# Reading a nanobody interface through its mutants

The starting design is a nanobody that rests its CDR2 and CDR3 loops against a helical surface of a clathrin/coatomer adaptor adaptin-like N-terminal domain-containing protein from *Streblomastix strix*.

Target: MTEYDGITKIYELFKRKLDKYIVNKATLCLGQLFKAREINDSEMRKDIIKHLKTLINDEDEWIKIDSILRLYDLAQNEVNKAEIEKDGFVIPT

Starting design: QLQLVESGGGLVQAGGSMRLSCAASRNIRGFALGWHRQAPGKQRELVAKILGSLAAYADSVKGRFTISRDNTKNTVYLQMNSLKVEDTAVYYCAAVDLFGSPLYWGQGTQVTVSS

Structure prediction before any mutation:
């Protein structure tokens, strides 16, 4: 299975919206797979970044910290960074 | 380059307390910090992590361990209370640069909890 096939399968799980834990895990897993690389698919980029932004306020401290870390990783790429910074968003420090 | 040096480990009786320190070679404001441990024959596991004022703990240590940081001293602490024999491990300080991604490790400090 190629990395592309794995990314596609994880994003399909995210899109099915089966439950909160699956969506959160898919989101964090995609962030980890991309790291500082551009999320080339614009729909995926918007979806994953939007969900990460909601997770920085999750009640679970593991999820909060992990989502903040994924946003910092993604923001090293200029295309991802532009998506993150929409509407004046600032990643918490 | 960030260097991390752990201290404070040693021998302690079950039910006792111990505080570990991790001194960083420069300021730690741009880092997420954590404590990992590795028991004999087991894989290294993350037990606590801290980013800014947010702290999170593994279930096995929640309520007993407290991670904290002092940015003015470039130091991260792990307060370990109500220690159990299963807490016996080498404890490693780790840091992740928020803006450049390398993971830094300390050399480790041994904690031995006797029954």
């Amino acid at each position: 299975m190629t990395e592309y096939d794995g990314i596609t399968k994880i994003y399909e799980l995210f899109k099915r919206k089966l439950d909160k834990y699956i969506v959160n895990k898919a989101t964090l897993c995609l962030g980890q797979l991309f790291k500082a690389r551009e999320i080339n698919d614009s729909e995926m980029r918007k979806d994953i970044i939007k969900h990460l932004k909601t997770l920085i306020n999750d009640e679970d401290e593991w999820i909060k910290i992990d989502s903040i870390l994924r946003l910092y990783d993604l923001a090293q790429n200029e295309v991802n960074k532009a998506e993150i910074e929409k509407d004046g968003f600032v990643i918490p420090t | 380059q960030l260097q991390l040096v752990e201290s404070g480990g040693g021998l302690v009786q079950a039910g006792g307390s111990m505080r570990l320190s991790c001194a960083a070679s420069r300021n730690i404001r741009g880092f997420a910090l954590g404590w990992h441990r590795q028991a004999p024959g087991k894989q290294r596991e993350l037990v606590a992590k801290i980013l800014g004022s947010l702290a999170a703990y593994a279930d096995s240590v929640k309520g007993r361990f407290t991670i904290s940081r002092d940015n003015t001293k470039n130091t991260v602490y792990l307060q370990m209370n109500s220690l159990k024999v299963e807490d016996t491990a080498v404890y490693y300080c780790a840091a992740v640069d928020l803006f450049g991604s390398p993971l830094y490790w300390g050399q480790g400090t041994q904690v031995t909890v006797s029954s």

Numbering runs sequentially along each chain, and residues belong to the binder unless marked as the target's. In CDR2, Lys49 lies against target Trp62 and Ile65 and forms a salt bridge with target Asp66. Leu51, Leu54 and Ala56 together cover target Glu61, Trp62, Lys64, Ile65 and Ile68, and framework Leu46 also meets that tryptophan. In CDR3, Leu98 and Phe99 press against target Tyr72, while Ser101 hydrogen-bonds to target Gln76.

Every structure and change in binding here is a computed prediction, unconfirmed by measurement. Each mutant is made from, and compared with, the best design so far.

## Alanine 55 to threonine

What does a small polar branch do in CDR2?

Result: The mutation is predicted to be harmless but no improvement, and is not kept. Both side chains only graze target Glu61 and Ile65, so there seems little to gain or lose.

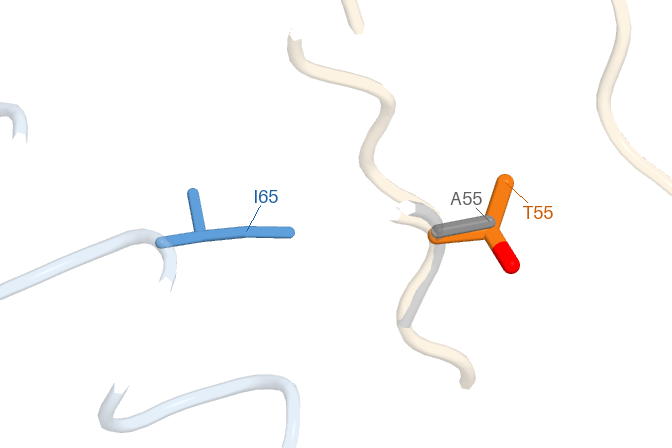
Alanine 55 (gray) to threonine (orange), beside target Ile65 (blue). Only one of the repeated predictions is pictured each time, with dashes for its possible hydrogen bonds; the discussion ignores those that don't recur across predictions.

## Leucine 51 to tryptophan, alanine 55 to lysine

How does CDR2 respond to extra bulk and charge?

Result: This mutant comes out behind in the prediction and is dropped. Leu51 lay against target Ile65 and Ile68, with Ala55 at the rim; now the binder's placement is uncertain. Tryptophan may crowd the isoleucines, though lysine could share the blame.

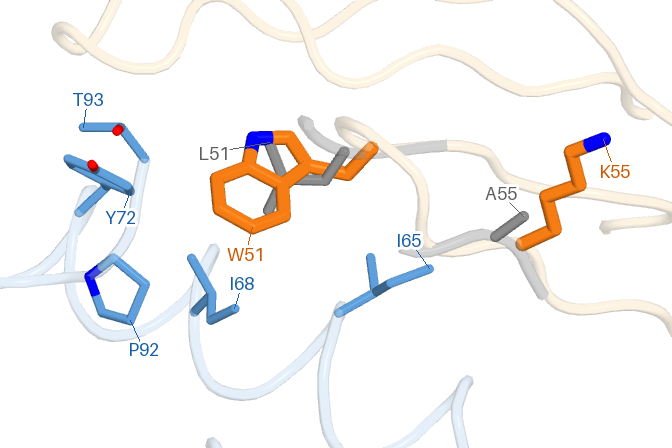
Leucine 51 to tryptophan and alanine 55 to lysine, with target Ile65, Ile68 and Tyr72.

## Lysine 49 to arginine, leucine 98 to isoleucine

What if each contacting loop receives a close chemical relative?

Result: Predicted binding is about level, and neither mutation is kept. Arg49 still meets target Trp62 and Ile65 but lacks the salt bridge, and Ser101 loses its hydrogen bond. Ile98 retains target Tyr72 and, along with CDR1's Ala32, reaches target Leu69. Added nonpolar contact may offset the polar losses.

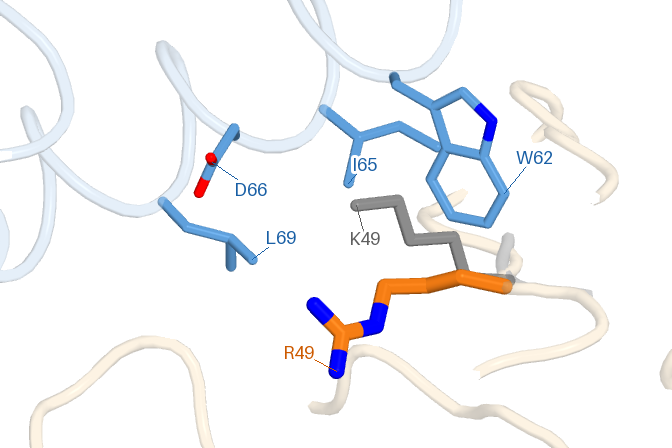
Lysine 49 to arginine, with target Trp62, Ile65, Asp66 and Leu69.

## Alanine 56 to phenylalanine, phenylalanine 99 to tyrosine

What follows from adding a ring to CDR2 and a hydroxyl to CDR3?

Result: The pair is expected to hurt and is set aside. Ala56 sat against target Glu61 and Trp62, and Phe99 against target Tyr72, but the mutant cannot be placed reliably. Perhaps a ring overfills the methyl group's space, although neither mutation is tested alone.

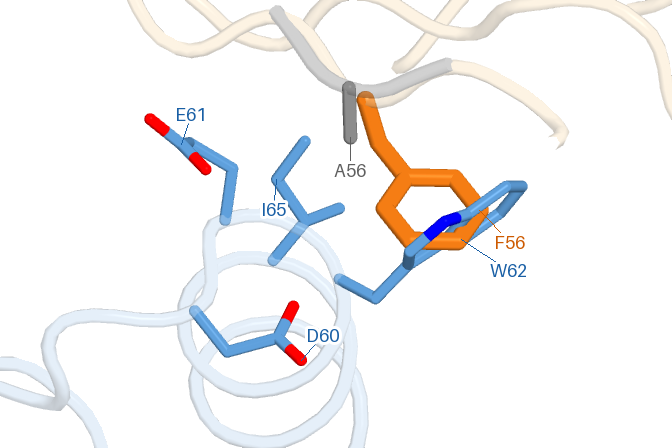
Alanine 56 to phenylalanine, overlaid on the earlier pose beside target Glu61 and Trp62.

## Leucine 54 to glycine

What happens when this CDR2 side chain disappears?

Result: Removal is predicted to be harmful, so leucine stays. It leaned on target Lys64 and Ile65, and without it the model finds no dependable arrangement. Lost nonpolar contact and a floppier loop are both plausible causes.

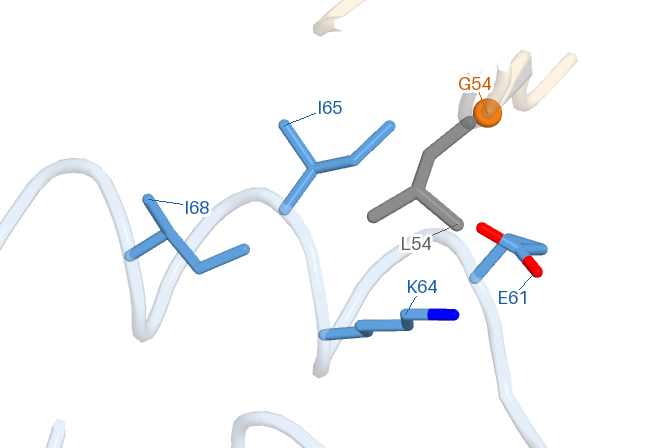
Leucine 54 to glycine, with target Glu61, Lys64, Ile65 and Ile68.

## Serine 101 to glutamine

How does a longer polar side chain fare in CDR3?

Result: The prediction hardly moves, and serine stays. Glutamine gives up the hydrogen bond to target Gln76, merely brushing that residue and target Ala36. The bond therefore seems dispensable.

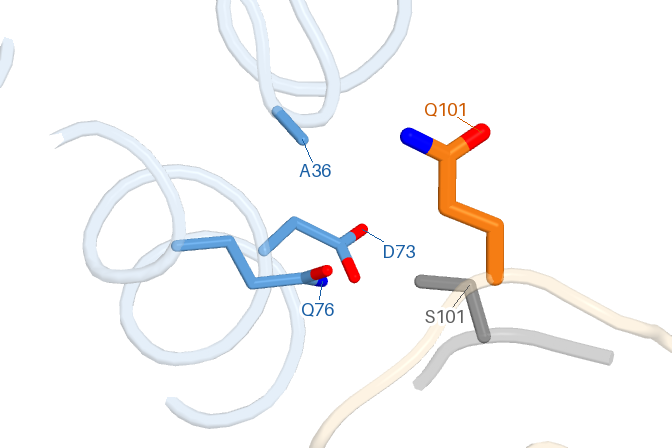
Serine 101 to glutamine, with target Ala36, Asp73 and Gln76.

## Serine 53 to threonine, alanine 55 to threonine

What do two branched residues do to CDR2?

Result: They are expected to make little difference and are not kept. Position 53 has no lasting target contact either way, and position 55 still just skims target Glu61 and Ile65.

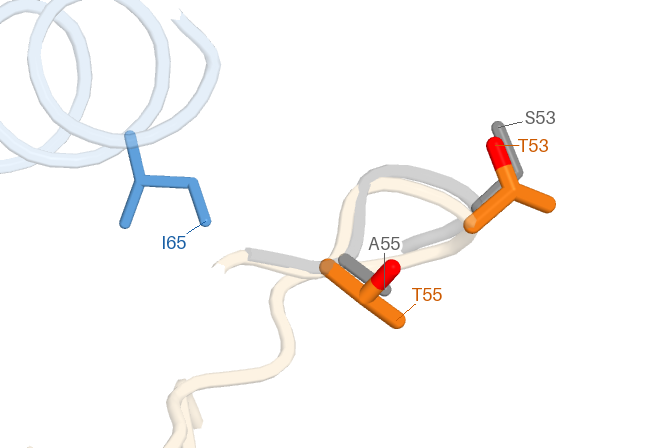
Serine 53 and alanine 55 to threonine, with target Ile65.

## Glycine 52 to tyrosine, glycine 100 to threonine

What if a glycine in each contacting loop acquires a side chain?

Result: This mutant comes out far ahead in the prediction and becomes the best design so far. Gly52 made no lasting contact, whereas Tyr52 lies against target Tyr72 and Thr93 and hydrogen-bonds to the former. Thr100, like the glycine before it, only grazes target Gln76. The new contacts are a tempting explanation, but threonine could also stiffen CDR3, and this pair cannot separate the two.

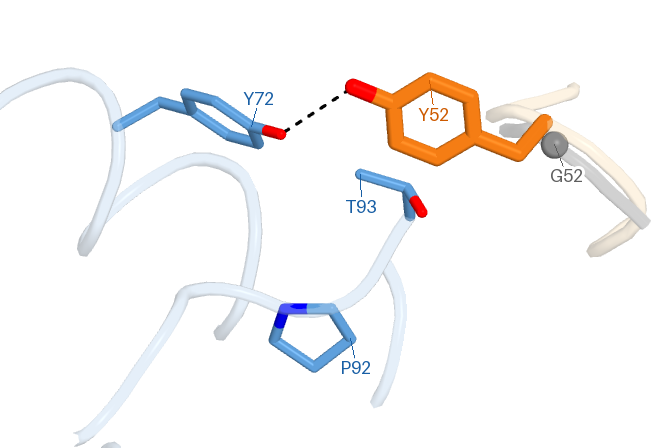
Glycine 52 to tyrosine, with target Tyr72, Pro92 and Thr93.

## Tyrosine 52 to glycine, phenylalanine 99 to tyrosine

What if CDR2 gives up a tyrosine while CDR3 receives one?

Result: The exchange is predicted to be harmless, with no gain, and is not kept. Gly52 loses target Tyr72 and scarcely reaches target Thr93, while Tyr99 preserves phenylalanine's contact with target Tyr72. Unless Tyr99 compensates, Thr100 may matter more than its contacts suggest.

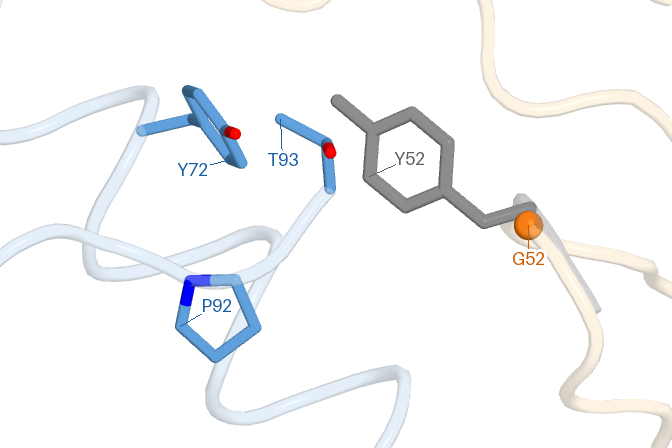
Tyrosine 52 to glycine, with target Tyr72, Pro92 and Thr93.

## Lysine 49 to isoleucine, leucine 54 to isoleucine

How do two isoleucines suit the contact face of CDR2?

Result: They are expected to hurt badly and are discarded. Both original residues touched target Ile65, and the mutant's position is unresolved. Isoleucine cannot replace lysine's salt bridge to target Asp66, but the arginine mutant lost that too and held level. Shorter reach at 49 or altered branching at 54 may therefore contribute.

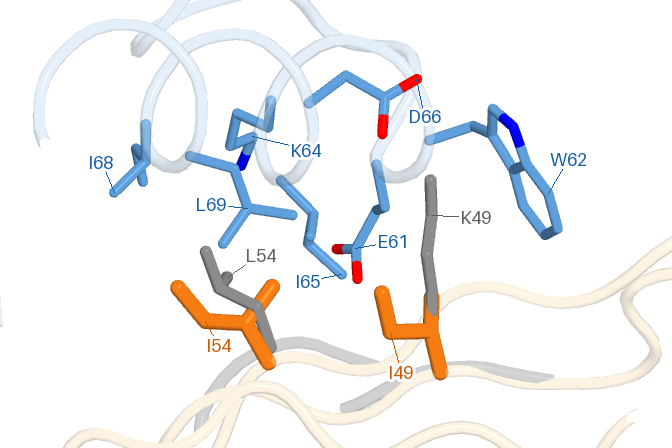
Lysine 49 and leucine 54 to isoleucine, overlaid on the earlier pose with target Trp62, Lys64, Ile65 and Asp66.

## Alanine 55 to serine, leucine 98 to tyrosine

What comes of a hydroxyl at the rim and another ring in CDR3?

Result: The prediction puts this mutant far behind, and it is dropped. No trustworthy pose remains to show new contacts. Since peripheral position 55 tolerated threonine, the likelier cause is tyrosine crowding the spot where Leu98 met target Tyr72.

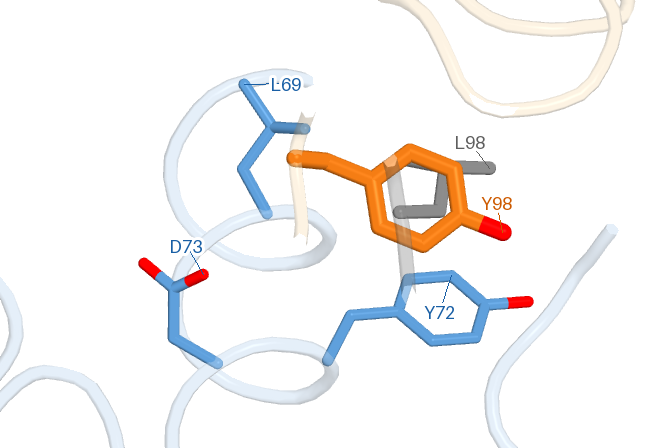
Leucine 98 to tyrosine, with target Leu69, Tyr72 and Asp73.

## Leucine 54 to lysine, phenylalanine 99 to glycine

What if CDR2 takes on a charge while CDR3 sheds a ring?

Result: The pair is predicted to be very harmful and is not kept. The binding geometry becomes unclear. Lys54 may repel target Lys64, which leucine touched, and Gly99 has no side chain to offer target Tyr72; either could be responsible.

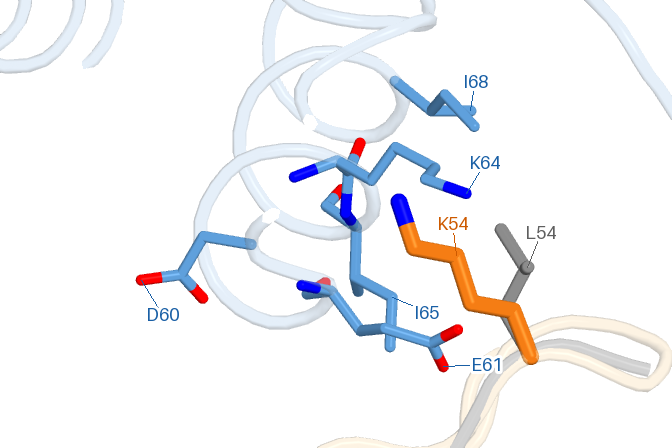
Leucine 54 to lysine, overlaid on the earlier pose with target Glu61, Lys64 and Ile65.

## Tyrosine 52 to leucine, threonine 100 to asparagine

How do other side chains fare at the two former glycines?

Result: They come out far behind in the prediction and are discarded. The model cannot settle the binder's position. Leucine cannot hydrogen-bond to target Tyr72, but neither could the tolerated glycine. It may instead fit awkwardly, or Asn100 may reshape CDR3 near target Gln76.

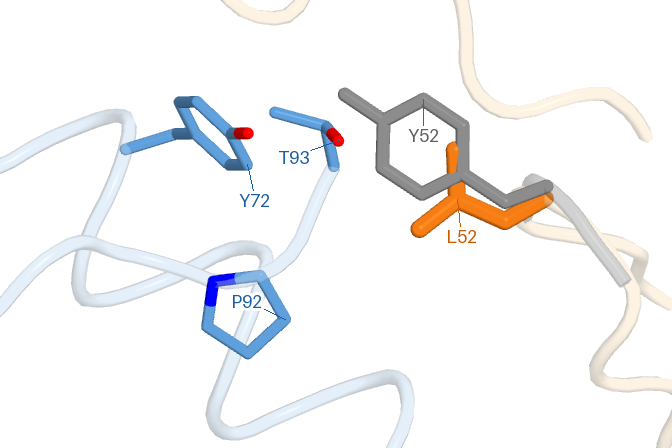
Tyrosine 52 to leucine, with target Tyr72, Pro92 and Thr93.

## Tyrosine 57 to threonine

What does a smaller residue do late in CDR2?

Result: The mutation is predicted to be helpful and joins the best design so far. Either residue only brushes target Trp62, but Ala58 now rests against that tryptophan and Lys49 hydrogen-bonds to its backbone. The benefit appears indirect, perhaps from the loop settling closer.

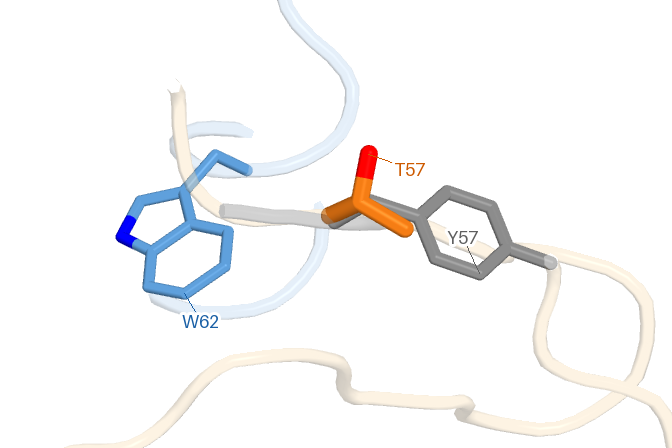
Tyrosine 57 to threonine, with target Trp62.

## Tyrosine 52 to glycine, proline 102 to glutamine

What if CDR2 loses its tyrosine as CDR3 loses its proline?

Result: Together they are expected to help, and both carry forward. Gly52 gives up the hydrogen bond to target Tyr72 and most contact with target Thr93, while position 102 makes no steady contact before or after. Target Leu69 now meets Ala32 instead of Leu51. These contacts do not clearly explain the gain; removing proline may let CDR3 adjust.

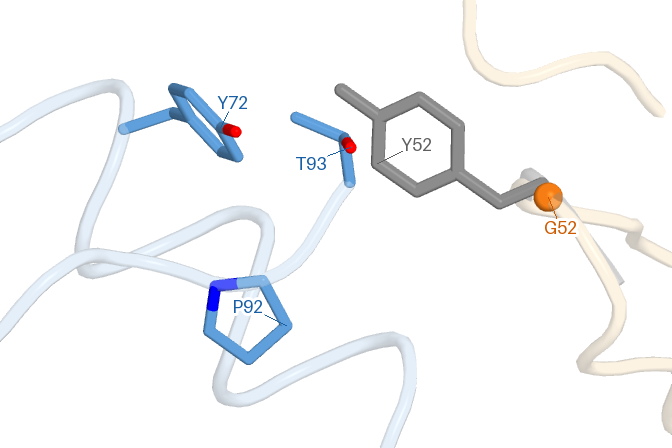
Tyrosine 52 to glycine, beside target Tyr72, Pro92 and Thr93.

## Aspartate 97 to proline, phenylalanine 99 to leucine

How does CDR3 take a backbone constraint and a smaller nonpolar residue?

Result: The mutant falls behind in the prediction and is dropped. Leu99 still touches target Tyr72, and position 97 still lacks a steady partner, so the contacts leave this unexplained. Proline may strain the loop, or an aromatic ring may fit better.

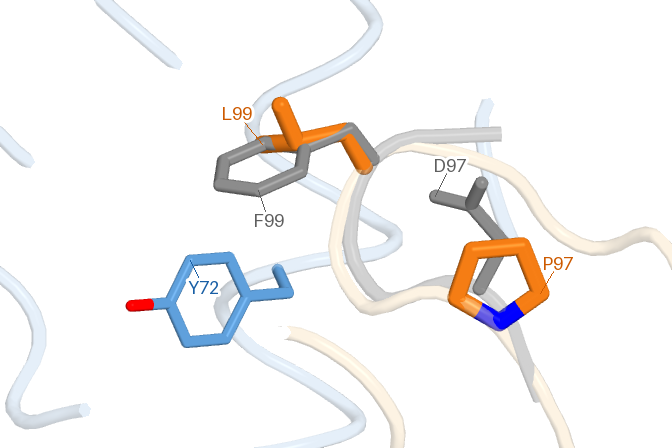
Aspartate 97 to proline and phenylalanine 99 to leucine, with target Tyr72.

## Leucine 54 to aspartate, alanine 56 to threonine

What happens when the contact face of CDR2 becomes more polar?

Result: The change is expected to hurt greatly and is not kept. The mutant has no convincing placement. Aspartate would put a charge where leucine covered target Lys64 and Ile65, near acidic target Glu61, while threonine might crowd target Trp62.

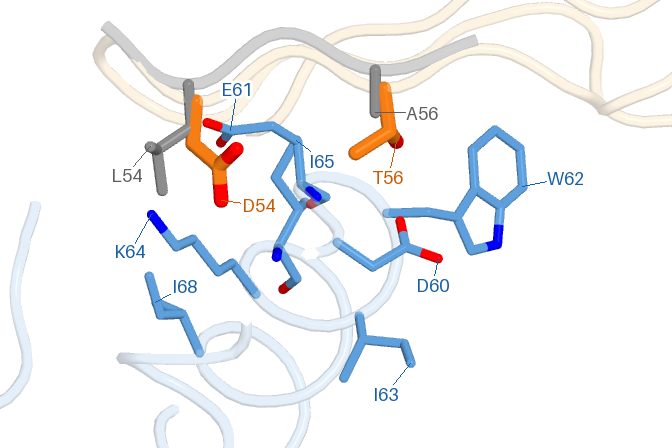
Leucine 54 to aspartate and alanine 56 to threonine, overlaid on the earlier pose with target Glu61, Trp62, Lys64 and Ile65.

## Leucine 54 to valine

What about a shorter nonpolar side chain here?

Result: Valine is predicted to be harmless but no better, so leucine stays. It retains target Lys64 and Ile65 and adds target Glu61, while Ala32 loses target Leu69. Nonpolar character seems to count more than exact length.

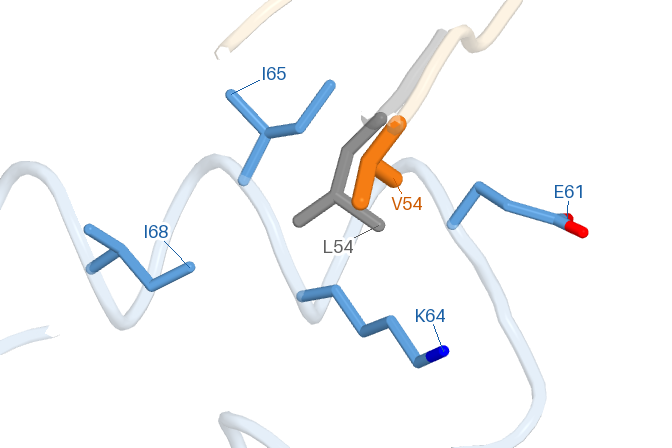
Leucine 54 to valine, with target Glu61, Lys64, Ile65 and Ile68.

## What this target wants from a binder

The best design overall carries tyrosine 57 to threonine, glycine 100 to threonine and proline 102 to glutamine, with position 52 back at glycine. It comes out far ahead of the start in the prediction, with a confidently modelled interface.

Final design: QLQLVESGGGLVQAGGSMRLSCAASRNIRGFALGWHRQAPGKQRELVAKILGSLAATADSVKGRFTISRDNTKNTVYLQMNSLKVEDTAVYYCAAVDLFTSQLYWGQGTQVTVSS

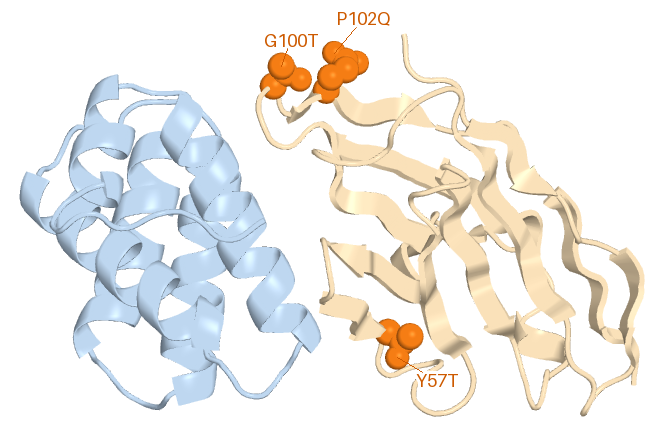
The final complex, with the target pale blue, the binder pale orange and side chains that differ from the start as orange spheres.

The predictions favor close nonpolar cover of target Trp62, Ile65 and Ile68: leucine at 46 and 51, leucine or valine at 54, and small alanines at 56 and 58. Position 49 appears to suit a long, positive side chain that crosses this patch toward target Asp66. Farther along, Ala32 meets target Leu69, and target Tyr72 is best served by leucine or isoleucine at 98 and an aromatic ring at 99. Ser101 hydrogen-bonds to target Asp73 and Gln76, though it seems replaceable.

The predictions disfavor glycine at 54. Paired mutations also suggest, less certainly, avoiding charge at 54, large rings at 51, 56 or 98, isoleucine at 49 and proline at 97. None of the three retained mutations makes much target contact, so the favored approach is to preserve the contacting core and vary the neighboring residues that may set its shape.